A binder for this acetyltransferase from Nocardiaceae has to suit a chemically mixed site. Aromatic and aliphatic side chains lie close to acids, arginines and stretches of polar backbone, so the problem is to bury greasy surface without leaving charged or hydrogen-bonding groups short of partners. Every effect on binding described here, like every structure, comes from computer prediction and not from laboratory measurement.

The target sequence is: MASLPSTDETVPGAEPTLRPCRGRTEWPTLVEIWRSAVEATHHFLTPDDIDFYQERIASTYLSAVSLTVATLDDVAVGFSGVAGSNLEMLFIDNAYRGRGVGTALLLTAMAEIPDLRVDVNEQNPQAVGFYEHHGFVTAARSDHDADGRPFPILHLRRADHRPIPR

The starting design, a minibinder of 66 residues with three helices and a short tail, is: MTRDEILARFLRLYLYYRNALDDTDDEEEYARLKAQFDALMARQRERFRDDAPFFEKFMAILYLLQ

In silico complex, binder last:
Amino acid sequence: MASLPSTDETVPGAEPTLRPCRGRTEWPTLVEIWRSAVEATHHFLTPDDIDFYQERIASTYLSAVSLTVATLDDVAVGFSGVAGSNLEMLFIDNAYRGRGVGTALLLTAMAEIPDLRVDVNEQNPQAVGFYEHHGFVTAARSDHDADGRPFPILHLRRADHRPIPR
Amino acid sequence: MTRDEILARFLRLYLYYRNALDDTDDEEEYARLKAQFDALMARQRERFRDDAPFFEKFMAILYLLQ
Repeated sequence: MASLPSTDETVPGAEPTLRPCRGRTEWPTLVEIWRSAVEATHHFLTPDDIDFYQERIASTYLSAVSLTVATLDDVAVGFSGVAGSNLEMLFIDNAYRGRGVGTALLLTAMAEIPDLRVDVNEQNPQAVGFYEHHGFVTAARSDHDADGRPFPILHLRRADHRPIPR
Repeated sequence: MTRDEILARFLRLYLYYRNALDDTDDEEEYARLKAQFDALMARQRERFRDDAPFFEKFMAILYLLQ
């Protein structure tokens, strides 16, 4: 579940510091970051949809992934979540866009998981552009159902990456 | 089990199968995993048949936020 990160690769001043999530006590902060990002990038969701996610989905998703938190001056401003080889979450507080937070989170995940994959809603072209800028390409396209209806998910993987043989 | 606990278990299995399907190149293994995934989905839809609009909203939001 990846949202649009920043396209600004030059950041004057402080660099983000990345750390593991401190546990469930930090989850409310992560949900606030998620809400800020989604309200700015997913205009097709109603406030009721966003509330439903917060109430029913967010804590379940946060419990299902390995969380990395990005901070600026000890303030949490973004986070990522990984499950297996998939980047499931990448959210940046909208007020902190353009400071390299998304890039730092993505590069860290890519370093830890060389065959990292990302699923992106095709209707989110800024996110697609962000991942393509960092060397991801569309490997496959899935319809939401078997009939090939609209709202497809793009399955991104790294170009030129060769998996380590097992 | 509460509804939230049921959904948490479901989501973990959903992510597992989705990622396993994405990682599988073998046609026969893919078909087997797909059958297991479809069975999981069918079981959840049956479990929530008396509140199908809730379950379908849960799934729609999950897909749209990717």

Each candidate carries mutations in the binder and is compared with the template, the best design up to that point.

In the starting design, Leu11 in the first helix touches the target's Thr60 and Tyr61, and Phe58 in the third touches its Ile57. Leu65 in the tail lies among the target's Trp34, Val38, His42, Leu45 and Tyr53. Do L11E, F58M and L65Y together improve affinity? No, predicted affinity drops, and the candidate cannot be placed reliably on the target. Burying an acid at position 11 may be costly, but any of the three could be responsible.

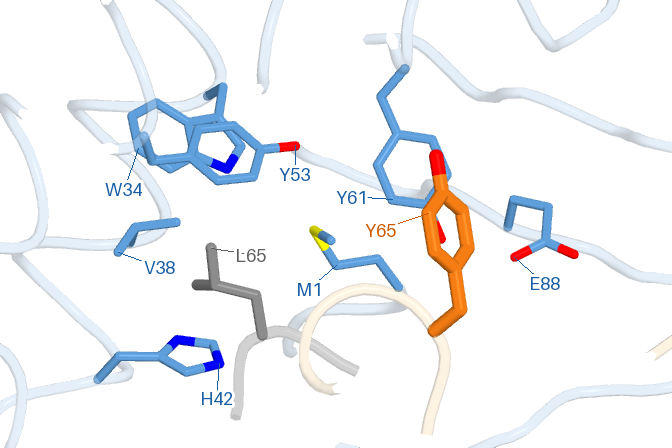
L65Y is overlaid on the template's pose near target Trp34, Val38, His42 and Tyr53, with the old side chain gray, the new one orange and target residues blue. Here and below, any dashes link polar atoms that lie close in one sampled model; the discussion ignores those that don't recur across predictions.

The binder's Leu15, in the first helix, touches the target's Tyr61. Does L15F weaken the interaction? No, the modelled interaction tightens, and this candidate becomes the template. The phenylalanine reaches the target's Ala64, Val65, Ala83 and Glu88, probably covering a largely nonpolar patch that leucine could not fill.

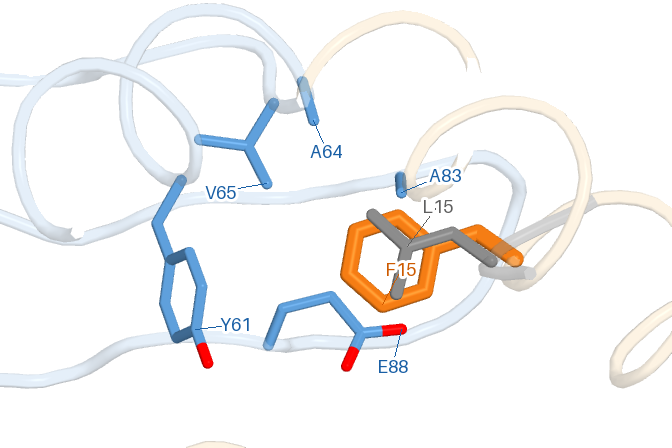
L15F is shown with target Tyr61, Ala64, Val65, Ala83 and Glu88.

Along the third helix, Lys57 forms a salt bridge with the target's Asp49 and leans on its Phe52. The binder's Phe58 meets the target's Ile57 and Tyr61, and Ile61 meets its Tyr53. If K57M, F58V and I61A were made, would you call the result a stronger or weaker binder? Much weaker, by prediction, with no dependable binding arrangement. Removing a charge pair while shrinking two hydrophobic side chains plausibly strips this helix of its grip.

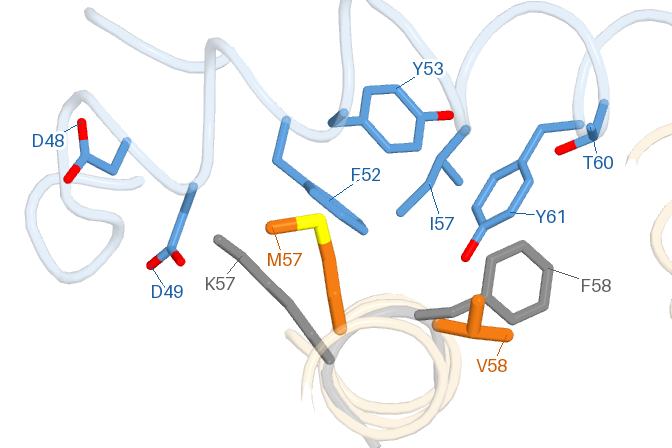
K57M and F58V are overlaid on the template's pose near target Asp49, Phe52, Ile57 and Tyr61.

The binder's Phe15 now covers the patch around the target's Val65 and Ala83. Is the effect of F15N on affinity positive, negative or null? Strongly negative in the prediction, and the docking becomes uncertain. Asparagine is close to leucine in size but polar, so the three residues seen here suggest that both bulk and hydrophobicity count.

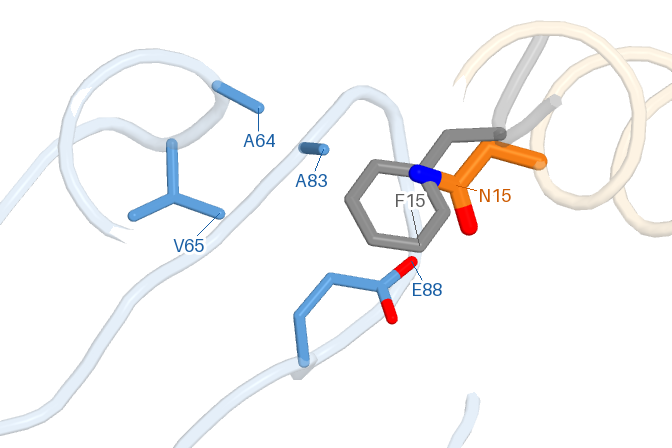
F15N is shown with target Ala64, Val65, Ala83 and Glu88.

Near the start of the first helix, Asp4 rests against the target's Thr60. Can you tell whether D4W improves affinity? Predicted affinity holds about steady, and the template keeps its aspartate. Tryptophan finds the target's Arg56 and Ile57, but added contact at what seems to be the rim of the site brings no clear benefit.

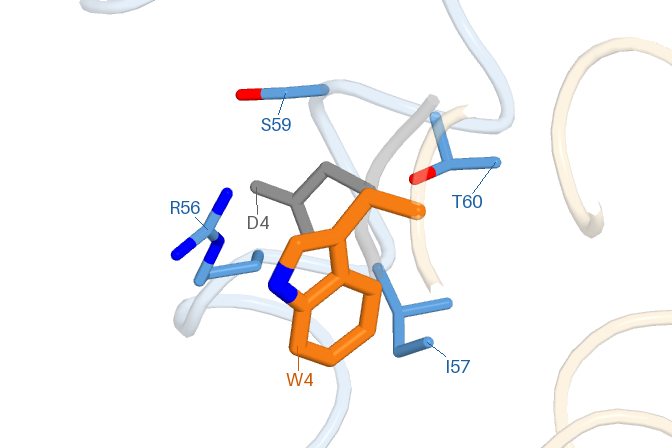
D4W is shown with target Arg56, Ile57, Ser59 and Thr60.

Lys34, in the binder's second helix, has no lasting contact with the target. Does K34V weaken the interaction? Yes, the computed interaction weakens greatly, and no trustworthy complex emerges. The contacts do not explain this. Valine favors helices less than lysine does, so the binder's own fold may suffer.

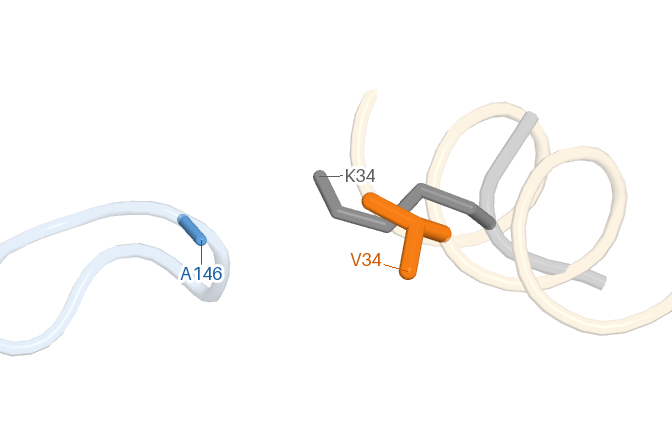
K34V is overlaid on the template's pose with target Ala146.

Asn19, in the first helix, hydrogen bonds to the backbone of the target's Ala83 and touches its Asn86, while Phe58 still lies against the target's Ile57 and Tyr61. Would N19P with F58R give a stronger or weaker binder? A far weaker one is predicted, and its position on the target is unresolved. Proline interrupts a helix's hydrogen bonds, and arginine brings charge to a hydrophobic contact. Either could be enough.

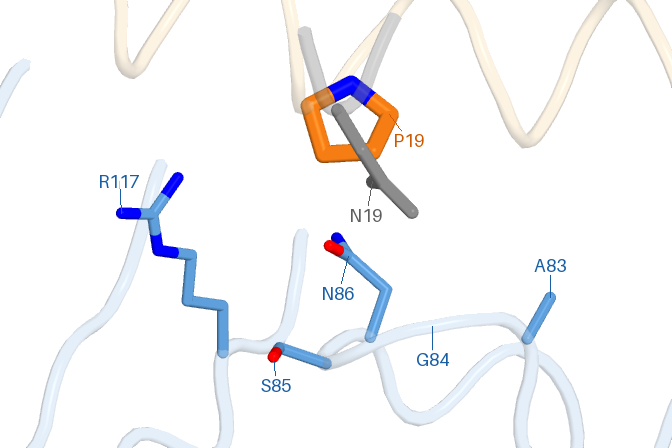
N19P is overlaid on the template's pose near target Ala83, Ser85 and Asn86.

At the end of the first helix, Asp23 forms a salt bridge with the target's Arg117. Is the effect of D23E, combined with F58L at the contact with the target's Ile57 and Tyr61, positive, negative or null? The predicted effect is negative, again without a settled placement. Glutamate keeps the charge, which makes the lost ring the likelier cause, though the pair cannot be separated.

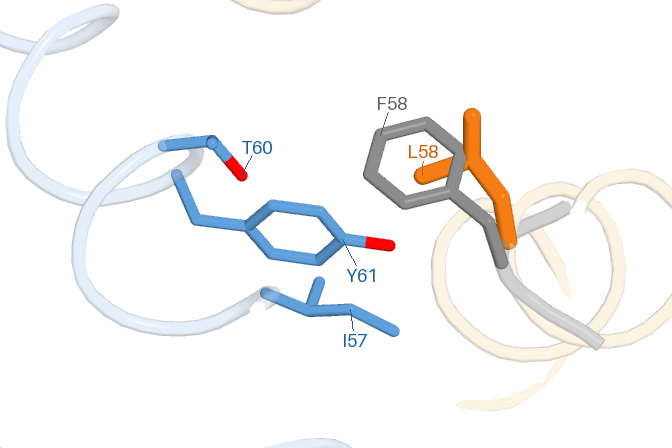
F58L is overlaid on the template's pose near target Ile57, Thr60 and Tyr61.

Does D23Q, which removes the acid facing the target's Arg117, improve affinity? No, computed affinity is about the same, and the template stands. Glutamine hydrogen bonds to the target's Ser85 instead, suggesting that another polar contact can substitute for the salt bridge.

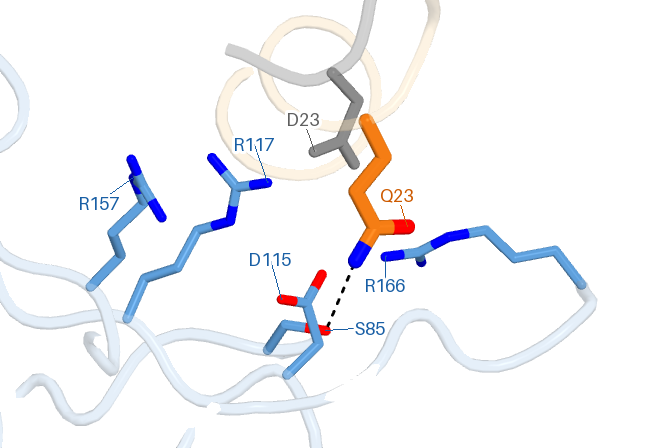
D23Q is shown with target Ser85 and Arg117.

Tyr63, at the start of the binder's tail, lies against the target's Arg149. Does Y63E weaken the interaction? Yes, it is predicted to weaken, and the mutation is dropped. The glutamate ends up beside the target's Asp145, where the two negative charges probably repel.

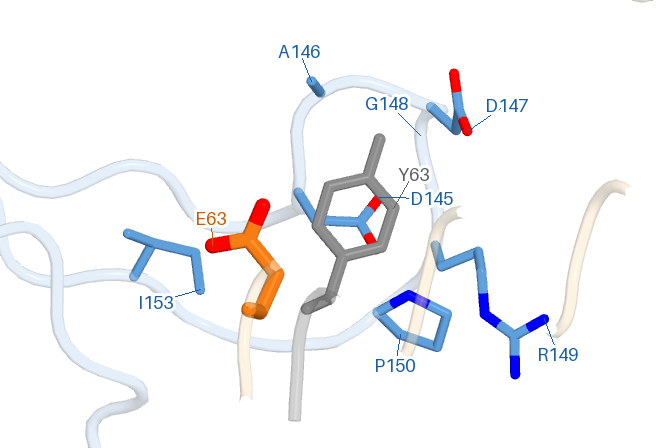
Y63E is shown with target Asp145, Asp147 and Arg149.

Asp22, in the first helix, sits close to the target's Asp119. With D22R, would you expect a stronger or weaker binder? Much stronger, according to the prediction, and this is the new template. Arginine hydrogen bonds to the target's Asn86 and lies along its Arg117, despite their shared charge. Relieving the repulsion between acids while adding a long hydrogen-bond donor likely outweighs that cost.

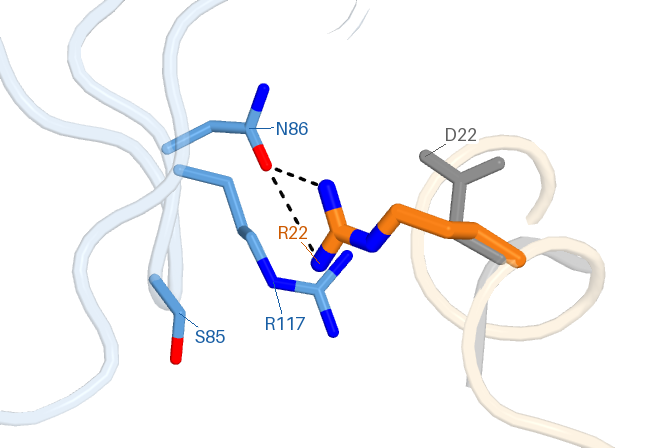
D22R is shown with target Ser85, Asn86 and Arg117.

In this template, the binder's Phe58 rests on the target's Phe52 and Thr60. Is the effect of F58V alone positive, negative or null? It is computed to be sharply negative. Valine keeps only the Phe52 contact and the binder shifts, losing first-helix contacts with the target's Ser59, Tyr61 and Ser63. The ring appears to help seat the whole binder.

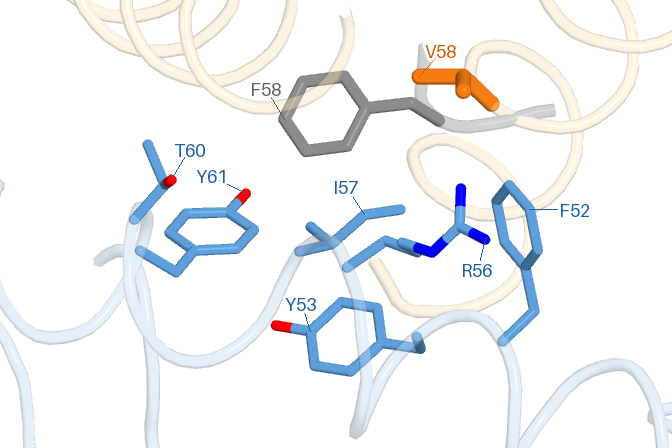
F58V is shown with target Phe52, Thr60 and Tyr61.

Arg18, in the first helix, forms salt bridges with the target's Glu88 and Asp119. The binder's Tyr63 now touches the target's Asp145, Phe151 and Ile153, and its backbone bonds to the target's Asn121. Do R18K and Y63P improve affinity? Yes, predicted affinity improves, and both join the template. Lysine keeps both salt bridges and also touches the target's Ala146, while proline stays against Asp145 and Phe151. Proline may steady the tail, but neither mutation can be credited alone.

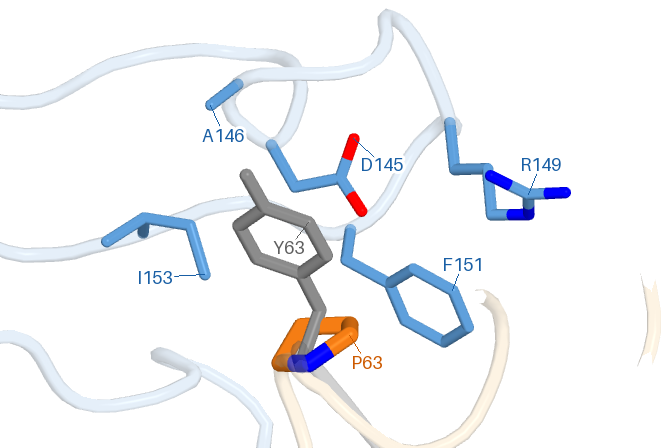
Y63P is shown with target Asp145, Phe151 and Ile153.

The binder's Lys57 still pairs with the target's Asp49. Its Leu65 now lies against the target's Met89 and Phe91, with a backbone hydrogen bond to Leu90. Do K57P and L65I weaken the interaction? Yes, severely in the model, which yields no convincing complex. Proline removes the charge and probably distorts the third helix, and isoleucine's different branching may also fit poorly.

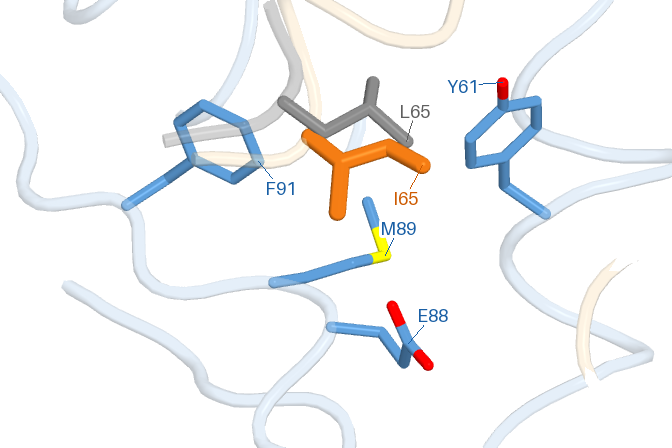
L65I is shown with target Tyr61, Glu88, Met89 and Phe91.

Leu7, in the first helix, only grazes the target's Thr60. In the tail, Leu64 touches the target's Phe44 and Phe151 and bonds through its backbone to His42, while Gln66 hydrogen bonds to the target's Tyr131 and Leu87 backbone. Would L7Q, L64Y and Q66N make a stronger or weaker binder? Stronger, by prediction, and all three are carried forward. Gln7 settles against Thr60, and Tyr64 adds side-chain contact with His42. Asn66 bonds to the backbones of the target's Leu87 and Asp119 and touches its Met89. A closer-fitting tail is a plausible reason, though the contributions are not separated.

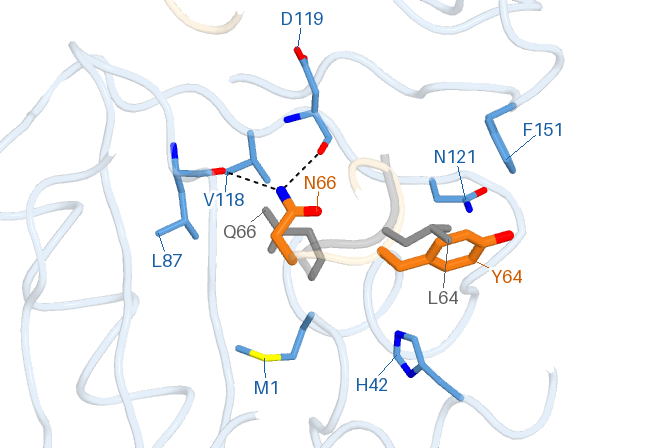
Q66N and L64Y are shown with target His42, Leu87, Asp119 and Phe151.

The binder's Leu11 now meets the target's Tyr61 and Ala64, and Phe58 meets its Thr60 and Tyr61. Is the effect of L11E with F58Y positive, negative or null? Strongly negative, as computed, with the binding geometry left in doubt. Both put polar groups into hydrophobic contacts, where shedding water would be costly, so either may contribute.

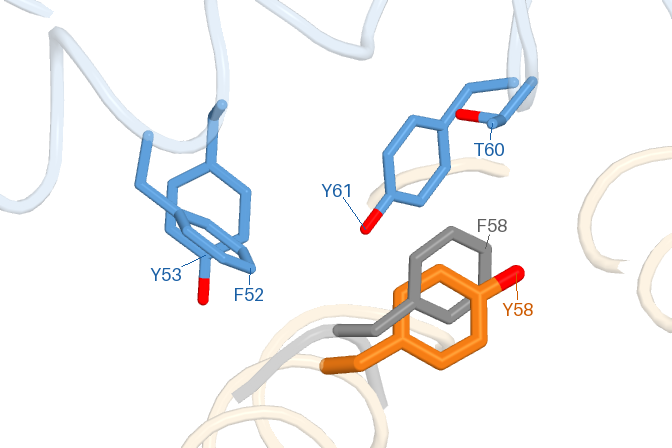
F58Y is overlaid on the template's pose near target Phe52, Thr60 and Tyr61.

The binder's Lys57 lies against the target's Asp49 and Phe52, and Pro63 against its Asn121 and Phe151. Do K57R and P63G improve affinity? No, predicted affinity falls steeply. Arginine retains the salt bridge and adds a bond to the backbone of the target's Asp48, whereas glycine loses Phe151 and makes only a backbone bond to Asn121. A looser tail is the more likely cause, although arginine is not tested alone.

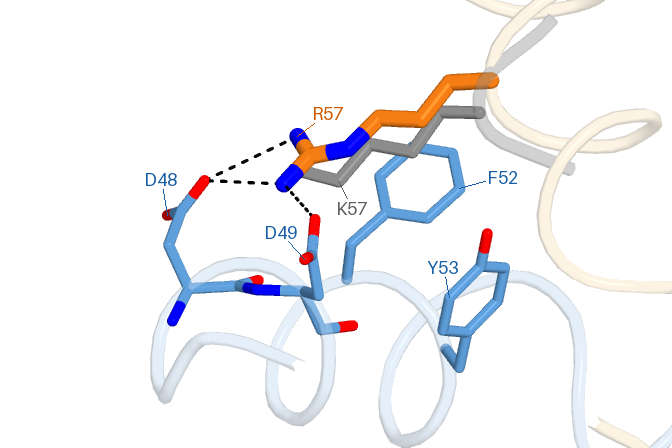
K57R is shown with target Asp48, Asp49, Phe52 and Tyr53.

The binder's Asp23 remains paired with the target's Arg117, and Phe58 remains against its Thr60 and Tyr61. Do D23S and F58L weaken the interaction? Yes, the modelled interaction weakens. Serine scarcely reaches Arg117, and leucine turns to the target's Phe52 while keeping a backbone bond to Tyr61. Since glutamine was tolerated at position 23, the missing ring is the stronger suspect.

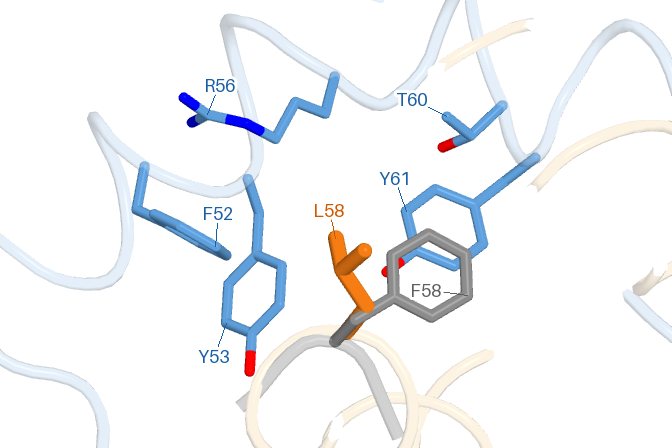
F58L is shown with target Phe52, Thr60 and Tyr61.

The best design carries L7Q, L15F, R18K, D22R, Y63P, L64Y and Q66N. It is predicted to bind far better than the start, with a confidently modelled interface.

Its sequence is: MTRDEIQARFLRLYFYYKNALRDTDDEEEYARLKAQFDALMARQRERFRDDAPFFEKFMAILPYLN

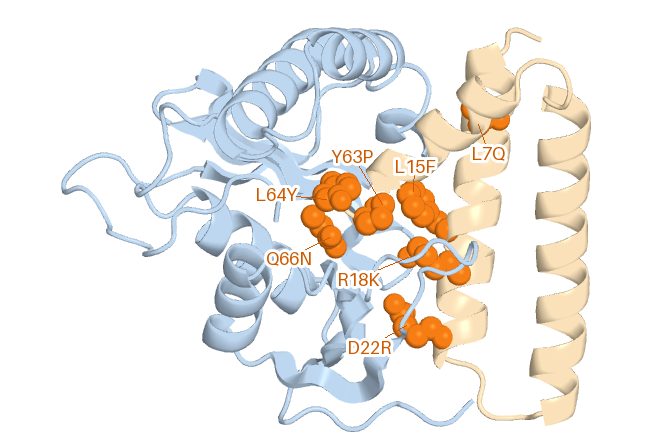
The final complex is shown with the target pale blue, the binder pale orange and the side chains that differ from the start as orange spheres.

For this target, the predictions favor phenylalanine at binder position 15, over the target's Ala64, Val65 and Ala83, and at position 58, against its Thr60 and Tyr61. They favor positive side chains at 18 and 22, facing the target's acidic Glu88 and Asp119, with arginine at 22 giving the clearest single gain. Leu11 and Ile61 supply hydrophobic contact and Lys57 pairs with the target's Asp49, though these are changed only alongside other residues.

In the tail, the favored combination is Pro63 and Tyr64 against the target's Phe151 and Phe44, Leu65 against its Met89 and Phe91, and Asn66 bonding to its backbone. Binder positions 4 and 23 allow some variation. The predictions argue against acids at 22 and 63, a small polar residue at 15, and valine at 34 or 58. With less certainty, they also discourage other replacements of Phe58, an acid at 11, glycine at 63 and proline within the helices.